The target was a putative transcriptional regulator from Archaea, possibly one domain of it.

Target sequence: MKRSRLEIIIDILKVCGEETKKTSIIYKTNLNFIVTEKYLNILVNKKWVEKTENAYRITSEGRTFLNKAIEVNLPSELI

Starting nanobody binder, numbered sequentially along the chain: EVQLLESGGGLVQPGGSLRLSCAASGRTSSLRAVGWFRQAPGKGREFVATINLKGGKTYYGDSVKGRFTISRDNSKNTAYLQMNSLRAEDTAVYYCAAAHVAYDGDTNERWYLYWGQGTQVTVSS

All structures and binding outcomes here came from computation, and none was measured.

The first candidate was Val101Trp + Trp111Ser, both in the binder's CDR3, and honestly, it looked like a large improvement in predicted binding. Val101 had rested against target Leu66 and Asn67. Tryptophan kept Leu66, reached target Lys14 and Ile70, and hydrogen-bonded to Asn67 through its backbone. Ser111 traded packing against target Ser60 and Arg63 for a hydrogen bond to Arg63, while binder Asn108 gained one to Ser60. A large ring plausibly suited the greasy patch and a small hydroxyl the polar one, though neither was tested alone. This became the baseline.

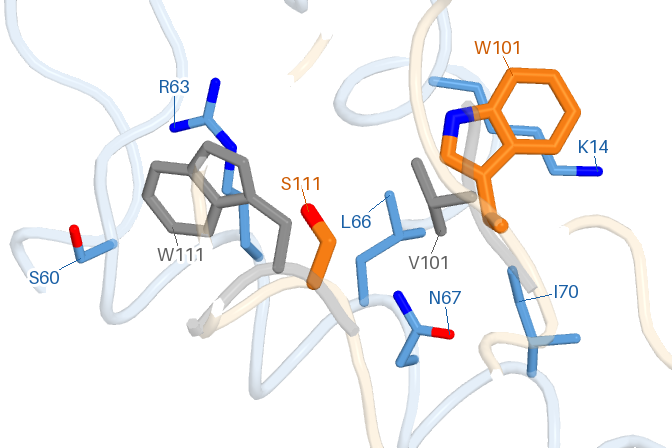
Val101Trp + Trp111Ser near target Lys14, Arg63, Leu66 and Asn67, with old side chains gray, new ones orange and target residues blue. In every panel, a dashed line is a polar contact in that particular model; the text follows the consensus of the predictions, so the two can differ.

The predicted outcome of Ser30Leu + Tyr103Phe was a much less stable complex. In CDR1, leucine touched target Leu74 just as serine had. In CDR3, phenylalanine kept the ring's contacts with target Lys14, Cys16, Gly17 and Ile58 but lacked the hydroxyl that had bonded to the backbone of target Leu13. That modest change did not explain so large a drop.

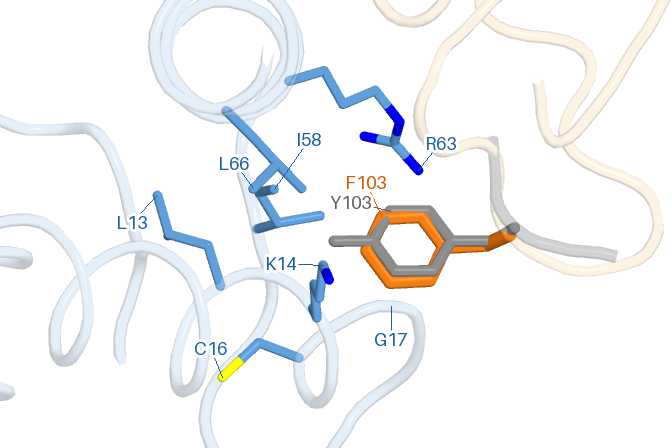
Tyr103Phe beside target Leu13, Lys14, Cys16, Gly17 and Ile58.

Given His100Asn + Ser111Trp, predicted binding fell sharply. The candidate could not be placed reliably on the target, so its new contacts were unknown. His100, in CDR3, had lain against target Ile70 and Glu71, a surface the smaller asparagine might cover less well. Restoring tryptophan at 111 also removed the hydroxyl available to target Arg63.

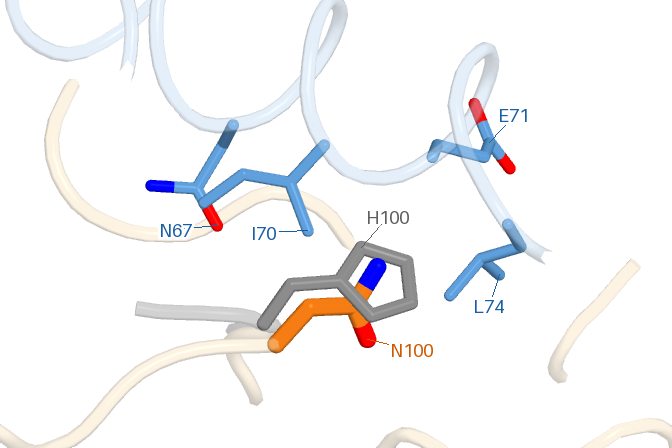
His100Asn near target Asn67, Ile70 and Glu71.

The Tyr103Lys + Tyr114Leu mutant looked like a long step backward in the prediction, with no dependable binding arrangement. Lysine replaced a flat ring with a flexible positive chain near target Lys14 and Arg63, where repulsion was plausible. Leucine, at the end of CDR3, could not reproduce Tyr114's hydrogen bond to target Glu71.

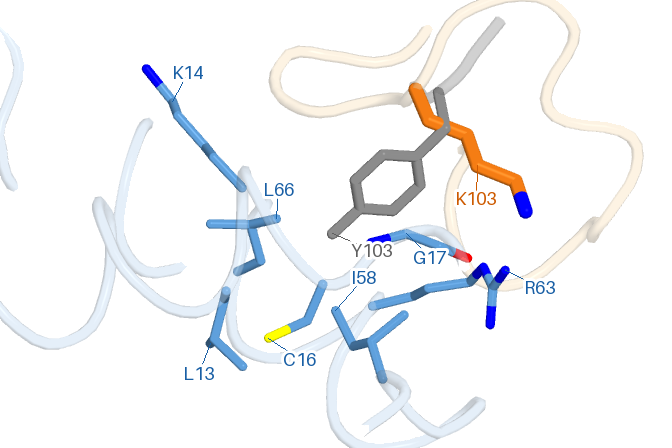
Tyr103Lys near target Lys14, Ile58 and Arg63.

The computed outcome of Asn108Gly + Ser111Ile was strong destabilization, and the binder's position became uncertain. Both CDR3 mutations removed polar side chains, which had bonded to target Ser60 and Arg63 respectively. Glycine may also have loosened the loop.

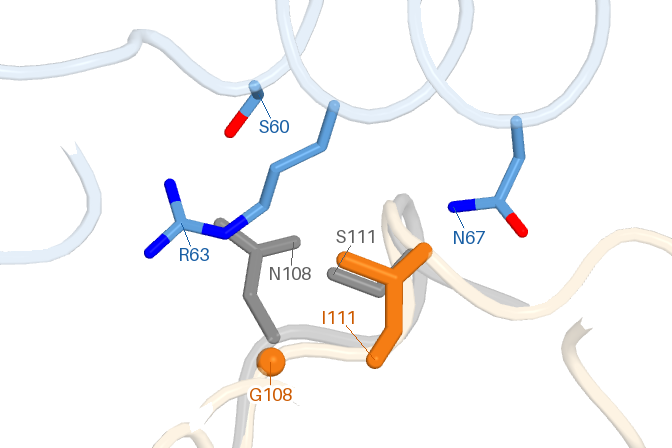
Asn108Gly + Ser111Ile near target Ser60, Arg63 and Asn67.

With His100Tyr + Tyr103Val + Asn108Lys + Tyr114Ser, expected binding dropped steeply, and no trustworthy complex emerged. Valine offered much less surface to the target patch around Gly17 and Ile58, and lysine put a positive charge near target Arg63. With the residues facing target Glu71 altered too, no single cause could be picked out.

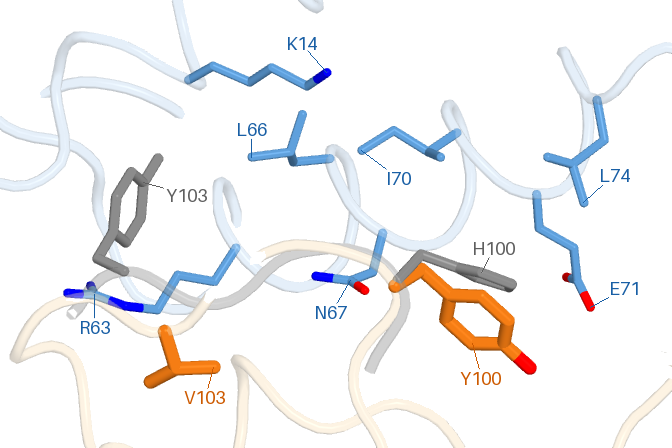
His100Tyr + Tyr103Val near target Lys14, Arg63, Ile70 and Glu71.

Honestly, Trp101Val + Tyr103Phe looked like a major setback in modelled binding. Valine still touched target Lys14 and Leu66 but lost Ile70 and the backbone bond to Asn67. Phenylalanine gave up target Leu13 and Cys16 while picking up Leu66, and binder Arg110 lost hydrogen bonds to target Thr64. This suggested that the tryptophan helped seat the whole loop, although it was not changed alone.

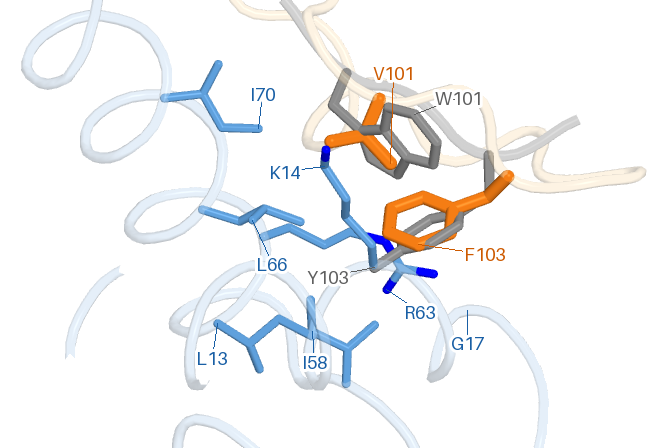
Trp101Val + Tyr103Phe near target Leu13, Lys14, Leu66 and Ile70.

The outcome of Arg27Met + His100Lys + Tyr103Met + Ser111Asp was a far weaker predicted complex, with no settled geometry. Arg27, in CDR1, had touched target Leu74 and bonded to the backbone of target Pro75. Lys100 and Asp111 might have been expected to pair with target Glu71 and Arg63, but complementary charges did not rescue a candidate that had lost the rings at 100 and 103.

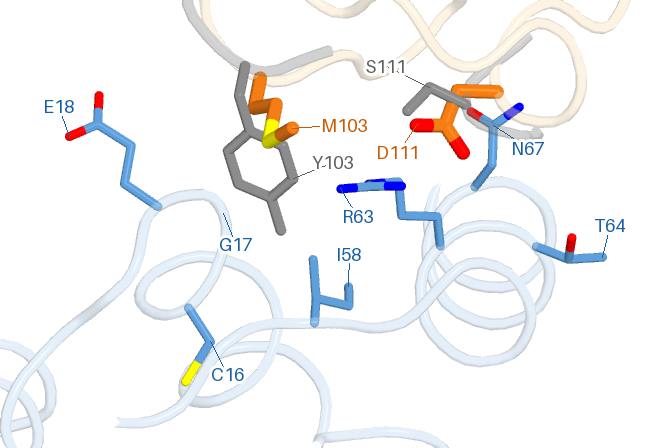
Tyr103Met + Ser111Asp near target Gly17, Ile58, Arg63 and Asn67.

Given Ser30Val + Asn108Asp + Arg110Gly + Leu113Tyr, computed binding declined greatly. Asp108 kept the bond to target Ser60 and added a salt bridge to Arg63. Val30 still met target Leu74, and Tyr113, in CDR3, met target Asn67, Lys68 and Glu71 as leucine had. Gly110, also in CDR3, lost contact with target Ser60 and kept only the backbone-to-backbone bond to Thr64. Added flexibility there may have outweighed the new charge pair.

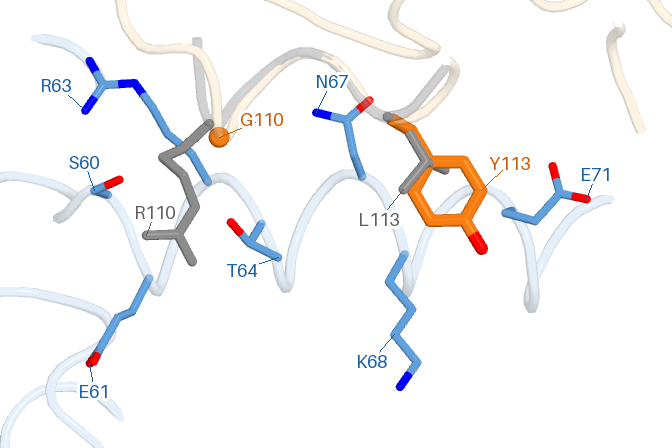
Arg110Gly + Leu113Tyr near target Ser60, Thr64, Asn67 and Lys68.

The Tyr103Phe + Asn108Ser + Arg110Pro + Ser111Phe mutant looked much poorer in the prediction and found no convincing placement. Proline lacks a backbone NH and restricts loop shape, which could have disturbed the bonding to target Thr64. Phenylalanine at 111 put bulk where serine had bonded to target Arg63.

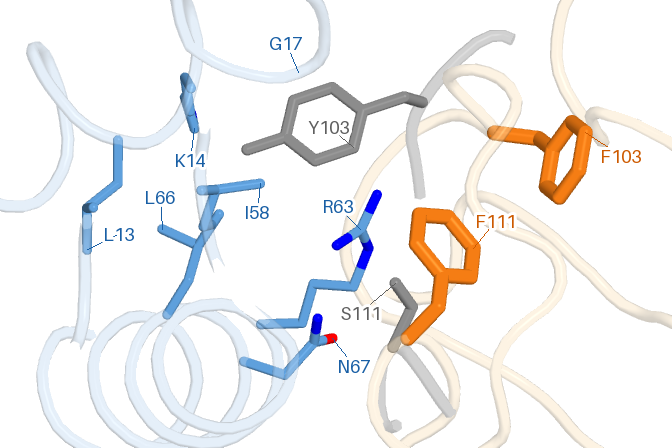
Tyr103Phe + Ser111Phe near target Lys14, Ile58, Arg63 and Asn67.

The predicted outcome of Arg27Met + Tyr103Phe + Arg110Ser + Tyr114Phe was a more stable complex. Ser110 kept the backbone bonds to target Thr64 and nestled against Ser60 and Arg63, perhaps helped by removing a positive charge near that arginine. Phe114 only grazed target Glu71, but binder His100 gained a hydrogen bond to it. Met27 lost the bond to target Pro75 and scarcely reached Leu74. Phe103 kept its packing without the bond to target Leu13, so that bond was dispensable here. No mutation could be credited alone, and all four entered the new baseline.

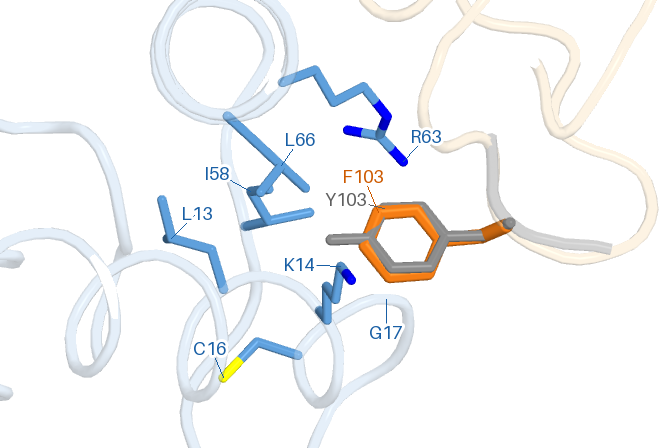
Tyr103Phe beside target Leu13, Lys14, Cys16, Gly17 and Ile58.

With Ser29Val + Phe103Asp, predicted binding fell a long way, leaving the docking unresolved. Ser29, in CDR1, had made no lasting target contact, so suspicion fell on position 103. A small charged group, costly to strip of water, seemed a poor substitute for a ring lying against target Cys16, Gly17 and Ile58.

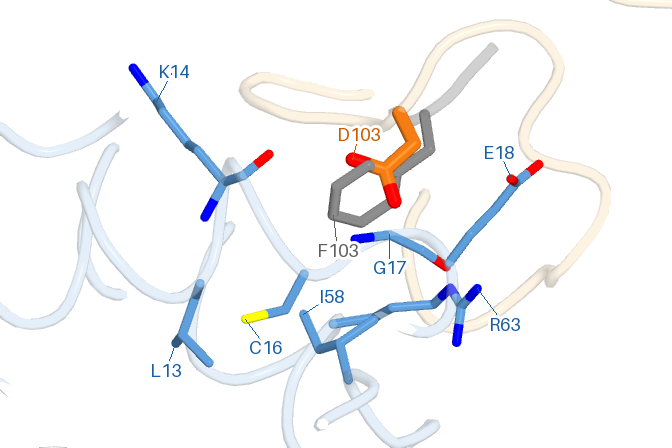
Phe103Asp near target Lys14, Cys16, Gly17 and Ile58.

Honestly, Ser29Asn + Asp106Gly + Ser110Leu + Leu113Ile looked like a big step backward in expected binding. Asn29 stayed clear of the target. Gly106, in CDR3, forfeited a salt bridge to target Arg63, Leu110 lost the bonds to Thr64, and Ile113 lost Lys68. Binder Asn108 and Ser111 also let go of target Ser60 and Asn67, respectively. A new bond from binder Trp101 to the backbone of target Lys14 apparently could not offset the unravelling of this polar network.

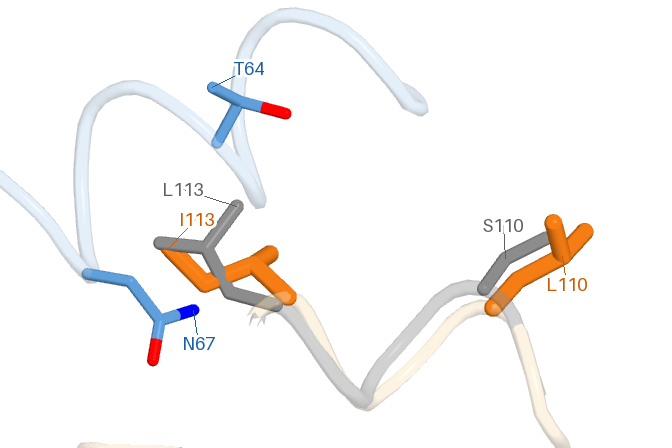
Ser110Leu + Leu113Ile near target Thr64 and Asn67.

The modelled outcome of Ala99Pro + His100Tyr + Ser110Gly + Leu113Phe was severe destabilization, with no credible bound arrangement. Ala99, in CDR3, had only brushed target Asn67, but proline could have distorted the neighbouring backbone that bonded to it. Tyrosine replaced the histidine bonded to target Glu71, and glycine removed the side chain touching target Ser60 and Arg63.

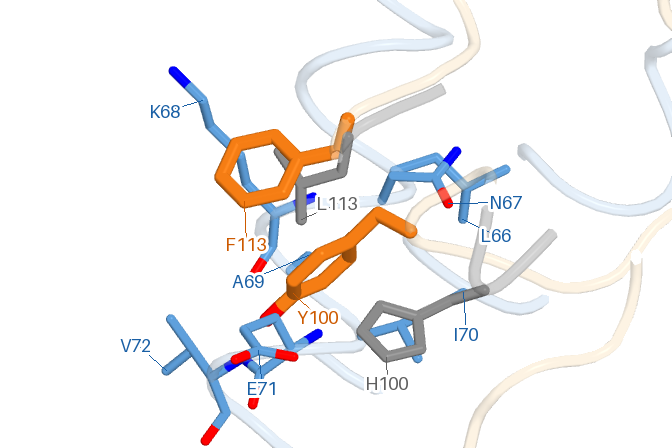
His100Tyr + Leu113Phe near target Asn67, Lys68, Ile70 and Glu71.

Given Ser29Phe + Ser30Gln + Leu113Met + Phe114Lys, computed binding dropped heavily, and the binder's placement was unreliable. Ser30 had touched target Leu74 and Leu113 had lain against target Asn67 and Lys68, while the other two positions contributed little contact. These peripheral contacts did not explain the size of the loss.

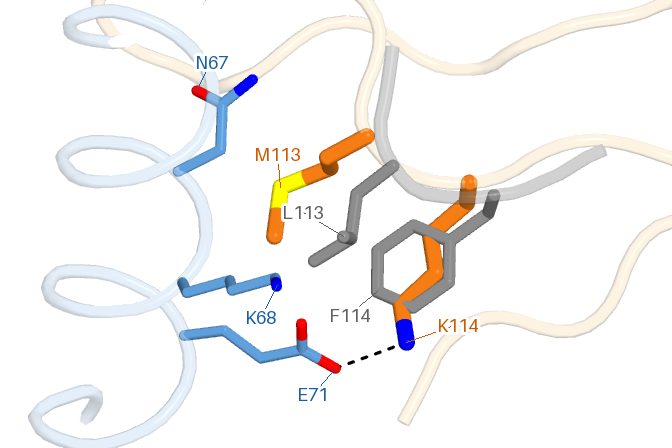
Leu113Met + Phe114Lys near target Asn67, Lys68 and Glu71.

The Ser29Gly + Phe103Trp + Ser110Arg + Phe114Arg mutant looked like a step backward in predicted binding, though a less drastic one. Gly29 made no steady contact. Trp103 lost target Cys16 but reached Arg63 and Leu66 and bonded to the backbone of Lys14. Arg114 formed a salt bridge with target Glu71. Arg110 gained a side-chain bond to target Thr64 but lost the backbone-to-backbone bond and its contact with Arg63. Attractive new interactions thus did not guarantee a better prediction.

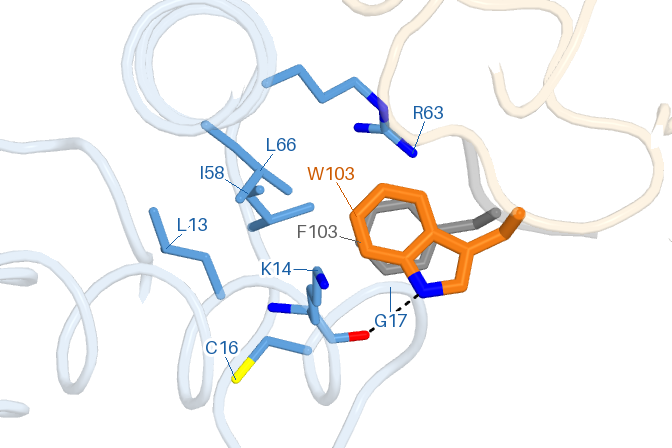
Phe103Trp near target Lys14, Cys16, Arg63 and Leu66.

The expected outcome of Met27Leu + Ser29Ile + Asp106Ala + Ser111Tyr was a much weaker complex, whose structure remained in doubt. The CDR1 positions had hardly engaged the target. The likelier trouble lay at target Arg63, where alanine removed the salt bridge and tyrosine may have crowded the space serine had occupied.

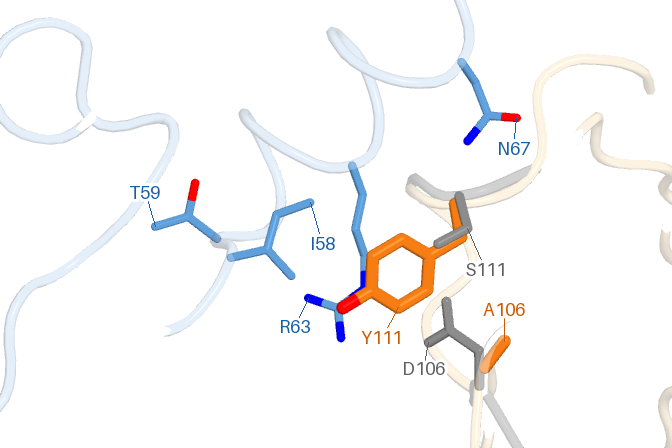
Asp106Ala + Ser111Tyr near target Arg63 and Asn67.

With Gly55Ser + Ser110Pro, predicted binding fell markedly. Position 55, in CDR2, had no steady target contact before or after. Proline lost the backbone bonds to target Thr64 and the packing against Ser60 and Arg63. Its constrained backbone was the probable cause, although an indirect effect of Ser55 could not be excluded.

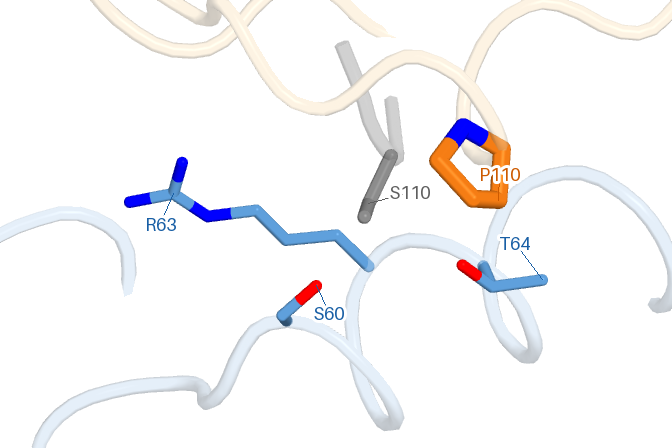
Ser110Pro near target Ser60, Arg63 and Thr64.

The best design overall carried Arg27Met + Val101Trp + Tyr103Phe + Arg110Ser + Trp111Ser + Tyr114Phe. It was predicted to bind far better than the start, with moderate confidence in its interface.

Final sequence: EVQLLESGGGLVQPGGSLRLSCAASGMTSSLRAVGWFRQAPGKGREFVATINLKGGKTYYGDSVKGRFTISRDNSKNTAYLQMNSLRAEDTAVYYCAAAHWAFDGDTNESSYLFWGQGTQVTVSS

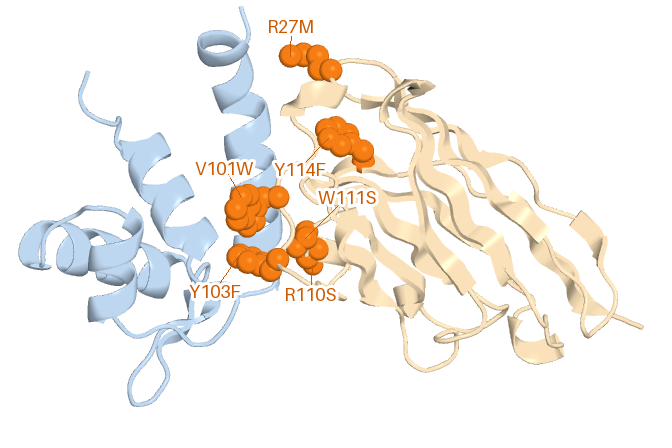
The final complex, with the target pale blue, the binder pale orange and side chains that differ from the start as orange spheres.

The predictions favored a binder that worked mainly through CDR3, although the mutations came in groups and preferences at single positions remained inferences. Rings carried one part of the interface: tryptophan at 101 against target Lys14 and Leu66, phenylalanine or tyrosine at 103 against target Lys14, Cys16, Gly17 and Ile58, and histidine at 100 against target Asn67, Ile70 and Glu71. Compact polar residues carried the other, with Asp106 pairing with target Arg63, Asn108 bonding to Ser60, and serines at 110 and 111 offering their backbones to Thr64 and Asn67. Leu113 covered target Asn67 and Lys68 at the edge.

The predictions disfavored candidates with a nonaromatic residue at 103, bulk at 111, glycine or proline at 110, or no acid at 106. They also gave no reward to candidates that added a salt bridge while giving up backbone bonding to target Thr64.